# Side-chain replacements in a nanobody against a Pseudanabaena TPR repeat protein

The starting design is a 124-residue nanobody (VHH) that sits against a largely helical surface of the tetratricopeptide TPR_2 repeat protein from Pseudanabaena sp. ABRG5-3. All structures and outcomes here are computed predictions, with nothing measured at the bench.

Target sequence, possibly one domain of the protein: MYFYLNPQPSYALPQQSPTLISSLDAAALYARGVQKQRKGDFKGAIADYTASIRLNPKNADAYFNRGFVNRIRELGGNL

Starting nanobody: DVQLVESGGGLVHPGGSLRLSCAASGRFTNFLLMGWFRQAPGKDREFVAAIRPISGSTYYADSVQGRFTISRDNDKNSVYLQMNSLKPEDTAVYYCAASHVLDGGRRPSDYDYWGRGTQVTVSS

Folding the sequences together gives this model.
């Protein structure tokens, strides 16, 4: 009868604790950016869209929304 | 400060056509999303059509595909709905809607601004 070593790190698998903002996926960041934009938090929206784009650079809507918010801020306008 | 005003509604026989207009006015009318919804008596407001003005992309409810066309003037804060081959089931109040945010476009909750509506009645 032979025994073998099978080191399994699986016991270190997923704690239920969420990590900080950096553990949000691109969709969650995008959705938070949308909520911030609707509330008029333009700086916060840009940050969330930028982080979302870093994780998923193919979400065209994130680029359009961020571009719109940047344009508003350049014009000095608040909605 | 943003106001949307629909016009062009009326009474038309089945098979007829109408063209709705929605004029936007106010401080900041460069929308990323504009659309039309409708509400028949006793029913929920339902999606009809939307346009993304920058790309020109258009979207339609299945029930109007091929009969209705959404469009926008390049130089104006107006959106239009050309309605052809009208049916009695198209009878409703039609609402213009707009948003400064792209987030879907088929749900009423995707839109921040709403007009007061224009009545369309398709009847013999």

Numbering runs sequentially along each chain and follows no antibody scheme. The binder's CDR3 loop supplies most of the interface. Its His100, Val101, Leu102 and Asp103 cover a patch that includes target Tyr30, Val34, Gln37, Phe64 and Phe68, while its Asp110 and Asp112 engage target Arg38. From CDR1, Phe28 meets target Ile72 and Leu79, and Leu32 meets target Phe68. From CDR2, Ile54 rests on target Phe64, and Arg52 forms a salt bridge with target Asp61.

This design is the first running best. Each variant is made from the running best and compared with it, and its replacements are carried forward only if it ranks higher.

## F28L, N30S and H100N

Binder Phe28 touches target Ile72 and Leu79, and binder Asn30 grazes target Phe68. Binder His100 lies against target Phe68 and Leu79 and shares a backbone hydrogen bond with Gln37. With all three replaced, the variant ranks lower and has no reliably predicted placement. Removing two rings from a hydrophobic patch may be the cost, although the individual effects cannot be separated.

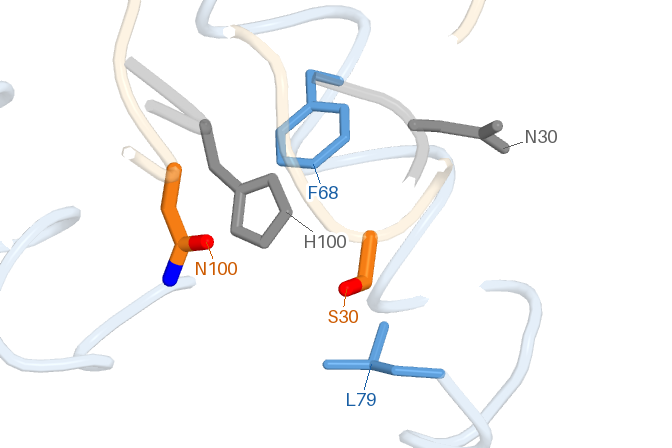
H100N and N30S near target Phe68 and Leu79, with old side chains in gray, new ones in orange and target residues in blue. The close-ups each come from a single predicted structure, whose polar contacts are dashed; only those that persist from model to model count as bonds in the text.

## L102H

Binder Leu102 contacts target Asp61 and Phe64 and makes backbone hydrogen bonds with target Tyr30 and Asn65. Histidine here ranks lower, and its contacts are uncertain. A flat, polar ring is probably a poor substitute for an aliphatic group beside Phe64.

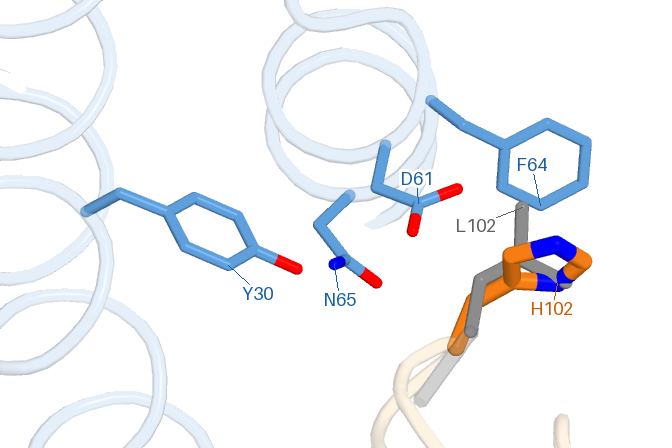
L102H among target Tyr30, Asp61, Phe64 and Asn65.

## S109V

Binder Ser109, which only brushes target Arg38, becomes valine. The ranking is essentially unchanged. Valine has the same marginal contact, so its added hydrophobic surface seems to find little to cover.

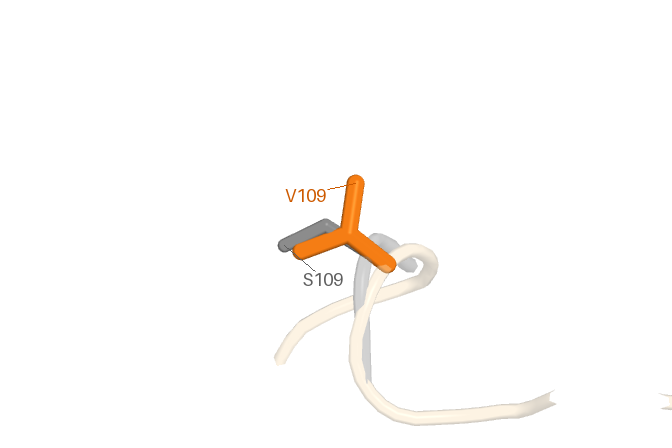
S109V, with no target residue near enough to draw.

## S109L

The longer leucine replaces the same serine at the fringe of target Arg38. This variant ranks about level with the running best. Contact with Arg38 stays faint, suggesting that extra reach does not bring this position into the interface.

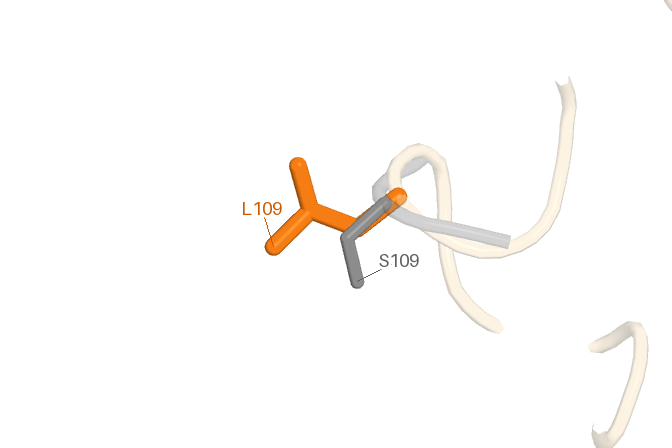
S109L, with no target residue within drawing range.

## S109N

Asparagine puts a polar amide in place of binder Ser109 and its glancing contact with target Arg38. The rank again hardly moves, and the new residue only skims Arg38. Position 109 appears indifferent to the chemistries tried, and serine stays.

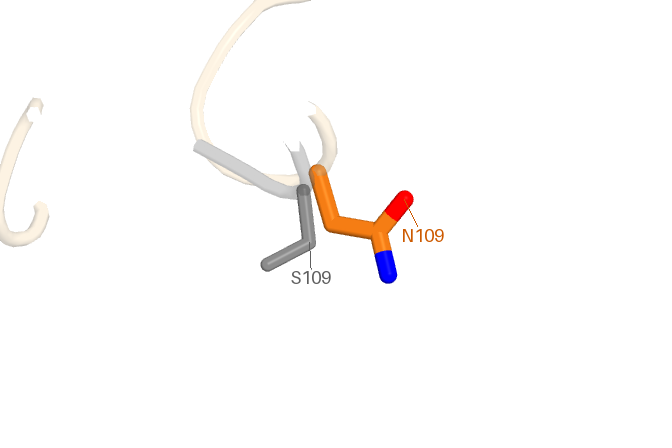
S109N, with no target residue close enough to appear.

## F28L, H100D and D103I

Binder Phe28 and His100 together cover target Phe68, Ile72 and Leu79, with His100 also hydrogen-bonded to target Gln37, while binder Asp103 touches target Val34. The triple replacement ranks lower, and the complex cannot be modelled with confidence. Losing the rings and placing a carboxylate by hydrophobic residues are plausible causes. The separate effect of Ile103 is unknown.

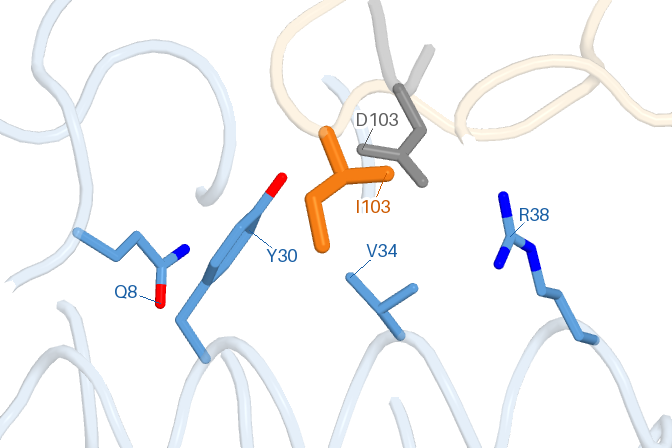
D103I with target Gln8, Tyr30, Val34 and Arg38.

## L102N

Asparagine replaces binder Leu102, which sits against target Asp61 and Phe64. The result ranks below the running best, with no dependable binding geometry. Asparagine is close to leucine in size, so this outcome, like that of histidine, points to a need for nonpolar character.

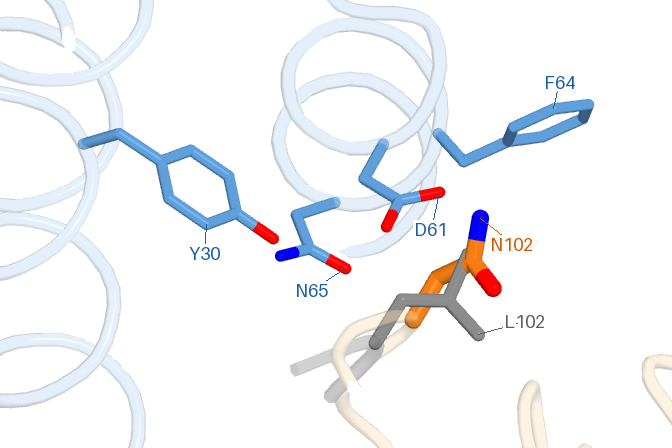
L102N laid onto the earlier design's pose, with target Tyr30, Asp61, Phe64 and Asn65.

## D103G

Glycine removes the side chain of binder Asp103, a neighbor of target Val34. The variant ranks lower and its position on the target is unresolved. It may suffer from losing that contact, from a more flexible CDR3, or from both.

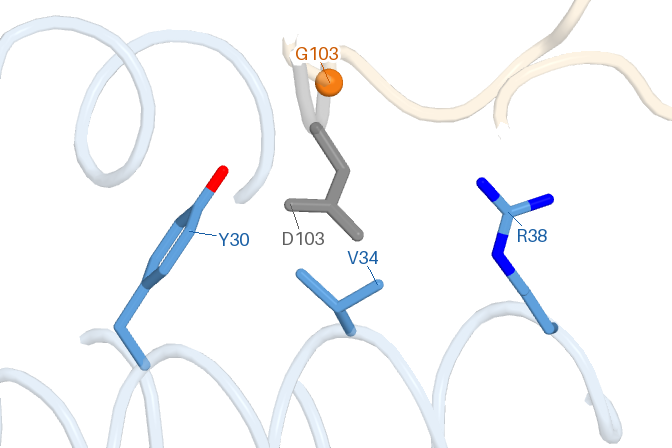
D103G beside target Tyr30, Val34 and Arg38.

## F28V, R52Y and H100S

This variant alters all three binding loops. Binder Phe28 meets target Ile72 and Leu79, binder Arg52 pairs with target Asp61, and binder His100 contacts target Gln37, Phe68 and Leu79. The combination ranks lower, leaving no clear picture of the interface. Tyrosine cannot form the salt bridge, and valine and serine offer less surface than the rings they replace. Any of these changes could be responsible.

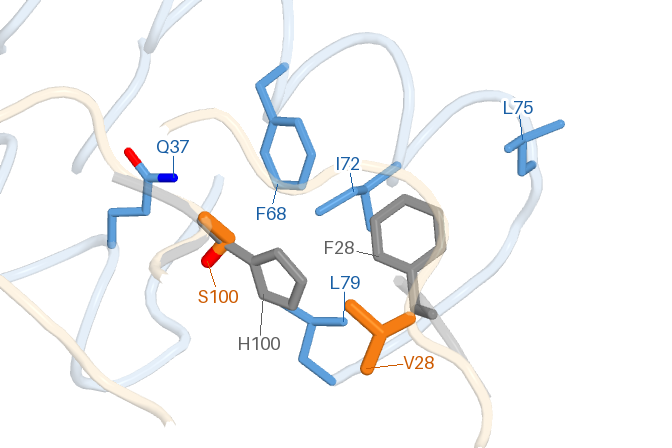
H100S and F28V laid onto the earlier design's pose, with target Gln37, Phe68, Ile72, Leu75 and Leu79.

## D103T

Binder Asp103, next to target Val34, now becomes the small, neutral threonine. This also ranks lower, and no trustworthy contacts emerge. Together with glycine, it suggests that removing the negative charge is not enough when the substitute offers little surface.

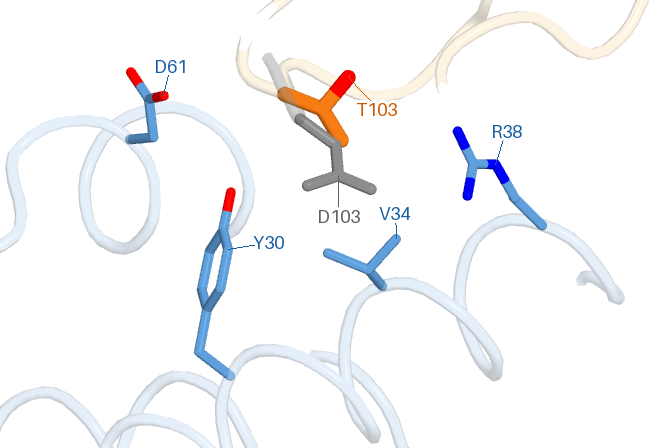
D103T with target Tyr30, Val34, Arg38 and Asp61.

## D103W

Tryptophan takes the place of binder Asp103 against target Val34. The variant ranks higher and becomes the running best. Trp103 keeps the Val34 contact and extends to target Tyr30 and Ala31, although binder Val101 loses touch with target Arg38. The broad indole ring probably covers a nonpolar stretch of helix that the smaller residues cannot span.

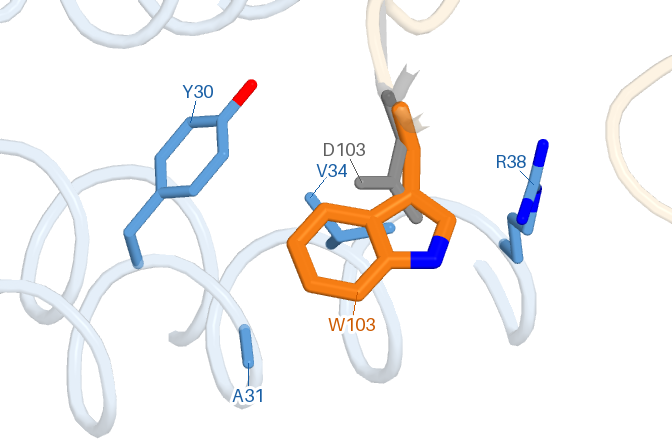
D103W beside target Tyr30, Ala31, Val34 and Arg38.

## L102I

In the design carrying Trp103, isoleucine replaces binder Leu102, which touches target Asp61 and Phe64 and forms backbone hydrogen bonds with target Tyr30 and Asn65. This ranks higher, so both D103W and L102I are carried forward. Ile102 keeps the same partners, and binder Val101 regains its contact with target Arg38. The contacts at position 102 do not themselves explain the gain. Isoleucine preserves the nonpolar character that histidine and asparagine lack, and its branch near the backbone may help settle the loop.

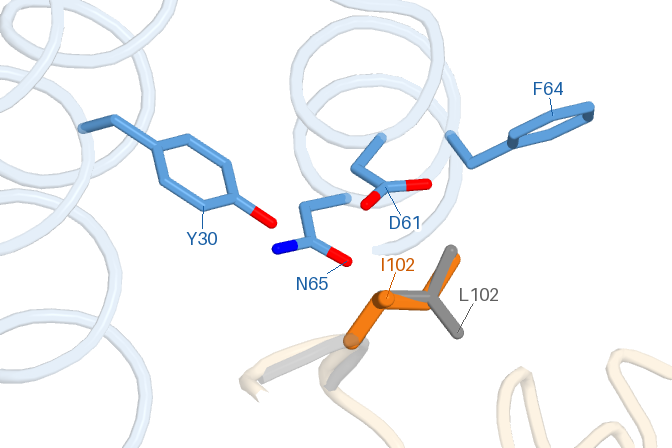
L102I among target Tyr30, Asp61, Phe64 and Asn65.

## L32H

In the running best, binder Leu32 lies against target Phe64, Asn65 and Phe68. With histidine there, the design ranks far lower and cannot be placed reliably on the target. A polar ring probably fits badly beside two phenylalanines, where leucine supplies a compact hydrophobic group.

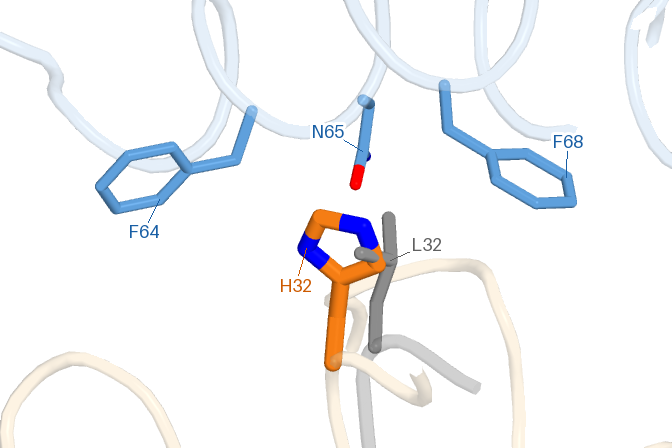
L32H near target Phe64, Asn65 and Phe68.

## T29H

Binder Thr29, a CDR1 residue with no consistent target contact, becomes histidine. The variant ties roughly with the running best, and threonine is retained. His29 finds no regular partner either, which likely accounts for the lack of effect.

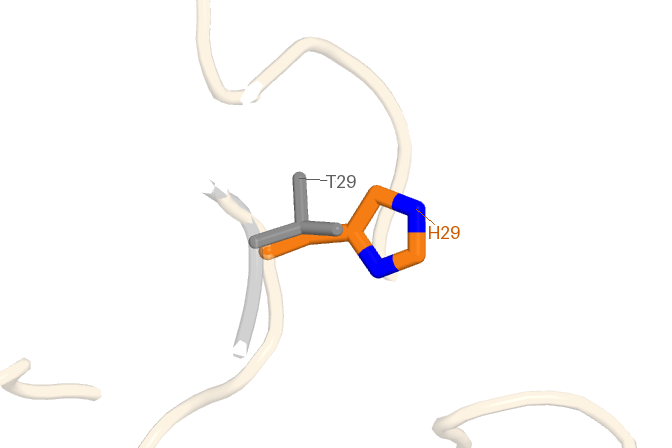
T29H, with no target residue close enough to draw.

## V101A

Alanine replaces binder Val101, which nestles against target Val34, Gln37 and Arg38. The rank falls steeply, and the modelled arrangement is uncertain. The replacement removes only two methyl groups, suggesting that valine fills a snug space on this helix and helps anchor CDR3.

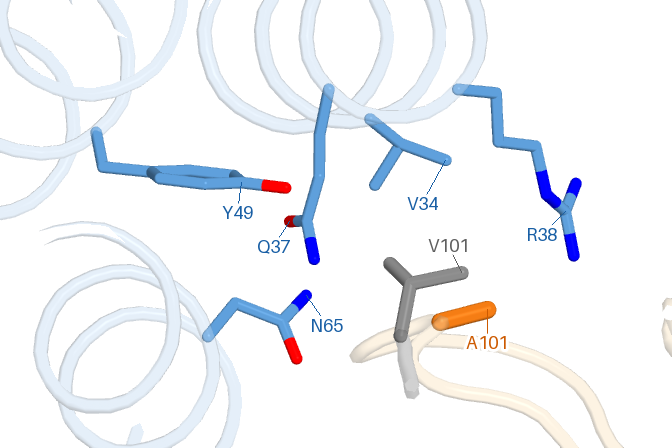
V101A laid onto the earlier design's pose, with target Val34, Gln37, Arg38, Tyr49 and Asn65.

## R52S, V101T and D110E

Binder Arg52 forms the salt bridge to target Asp61, and binder Val101 touches target Val34, Gln37 and Arg38. Binder Asp110 shares a backbone hydrogen bond with that same arginine. Replacing the three gives a variant that ranks far lower, with no contacts that can be assigned confidently. Serine removes a charge pair, threonine puts a hydroxyl where valine has a methyl, and glutamate lengthens an acidic side chain. Each may contribute, but none is tested alone.

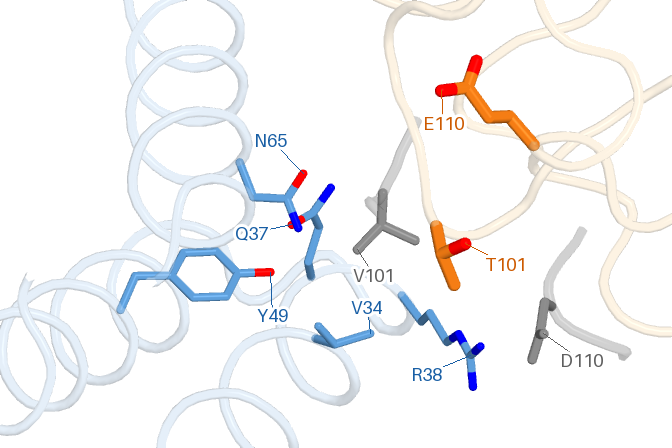
V101T and D110E with target Val34, Gln37, Arg38, Tyr49 and Asn65.

## L32F, D110L and D112S

Binder Leu32 contacts target Phe64, Asn65 and Phe68. Binder Asp110 and Asp112 hold target Arg38 through a backbone hydrogen bond and a salt bridge, respectively. This set also ranks far below the running best, and how it would dock remains unclear. Losing both acidic groups near Arg38 is one likely cost, and crowding by the larger Phe32 is another, though their shares are unknown.

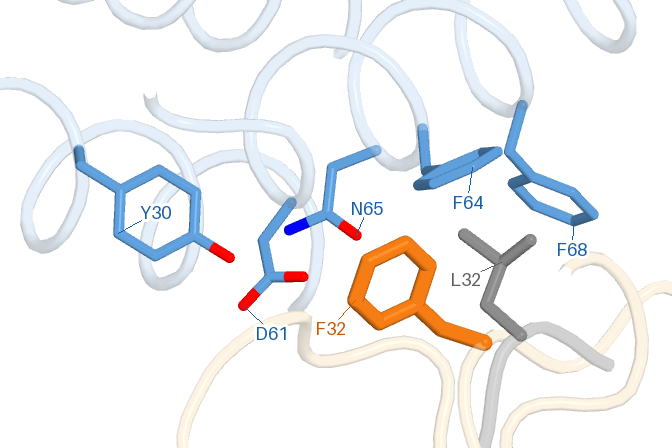
L32F laid onto the earlier design's pose, with target Tyr30, Asp61, Phe64, Asn65 and Phe68.

## T29H, H100F and W103Y

Binder Thr29 has no lasting target contact. In the running best, binder His100 touches target Phe68 and shares a backbone hydrogen bond with target Gln37, while binder Trp103 covers target Tyr30, Ala31 and Val34. The variant ranks far higher, and all three replacements are kept.

His29 now rests against target Phe68, Ile72 and Leu79. Phe100 retains the Gln37 bond and the Phe68 contact and also reaches Leu79. Tyr103 covers the same three residues as tryptophan. Meanwhile, binder Leu32 loses its contacts with target Phe64 and Asn65.

Fuller coverage of the hydrophobic patch around target Phe68 is a plausible reason for the gain. Because T29H alone makes little difference, its new contacts seem to depend on the accompanying replacements, but no single one can be given the credit.

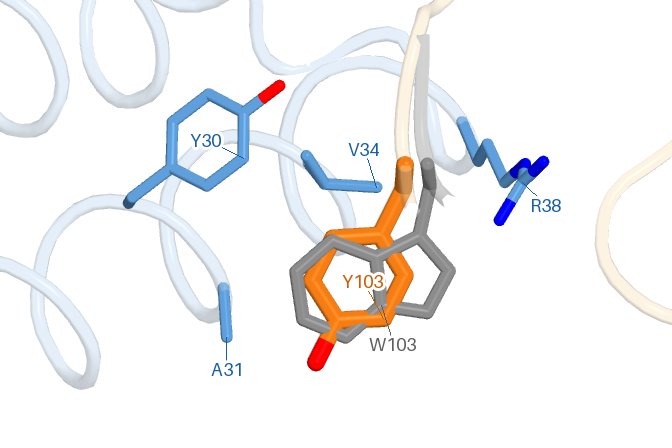
W103Y beside target Tyr30, Ala31, Val34 and Arg38.

## The final design and what the target favors

The best design overall carries T29H, H100F, L102I and D103Y relative to the start. It ranks far higher than the starting nanobody, and its interface is predicted with confidence.

Final nanobody: DVQLVESGGGLVHPGGSLRLSCAASGRFHNFLLMGWFRQAPGKDREFVAAIRPISGSTYYADSVQGRFTISRDNDKNSVYLQMNSLKPEDTAVYYCAASFVIYGGRRPSDYDYWGRGTQVTVSS

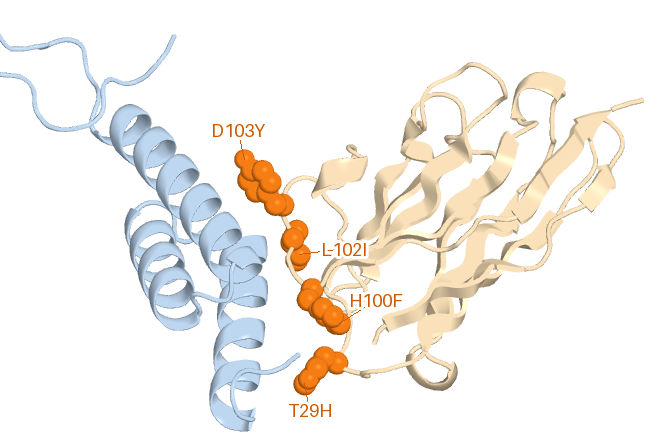
The whole final complex, with the target in pale blue, the binder in pale orange and the side chains that differ from the start as orange spheres.

The predictions favor a run of hydrophobic and aromatic side chains at binder positions 100 to 103, with backbone hydrogen bonds to target Tyr30, Gln37 and Asn65. Position 101 prefers valine against target Val34, Gln37 and Arg38. Position 102 prefers a branched aliphatic residue, with isoleucine ahead of leucine. Position 103 benefits from a large aromatic ring across target Tyr30, Ala31 and Val34. In the best combination, binder Phe100 joins His29 and Leu32 around target Phe68, and binder Ile54 covers target Phe64.

The favored designs also keep complementary charges, with binder Arg52 facing target Asp61 and binder Asp110 and Asp112 beside target Arg38. Support for these is less direct, since they change only alongside other replacements.

The predictions argue against histidine at binder position 32, polar residues at 102, and very small side chains at 101 or 103. They also disfavor the combinations that remove the rings at both 28 and 100. Position 109, at the edge of the interface, tolerates every replacement tried but offers no predicted gain.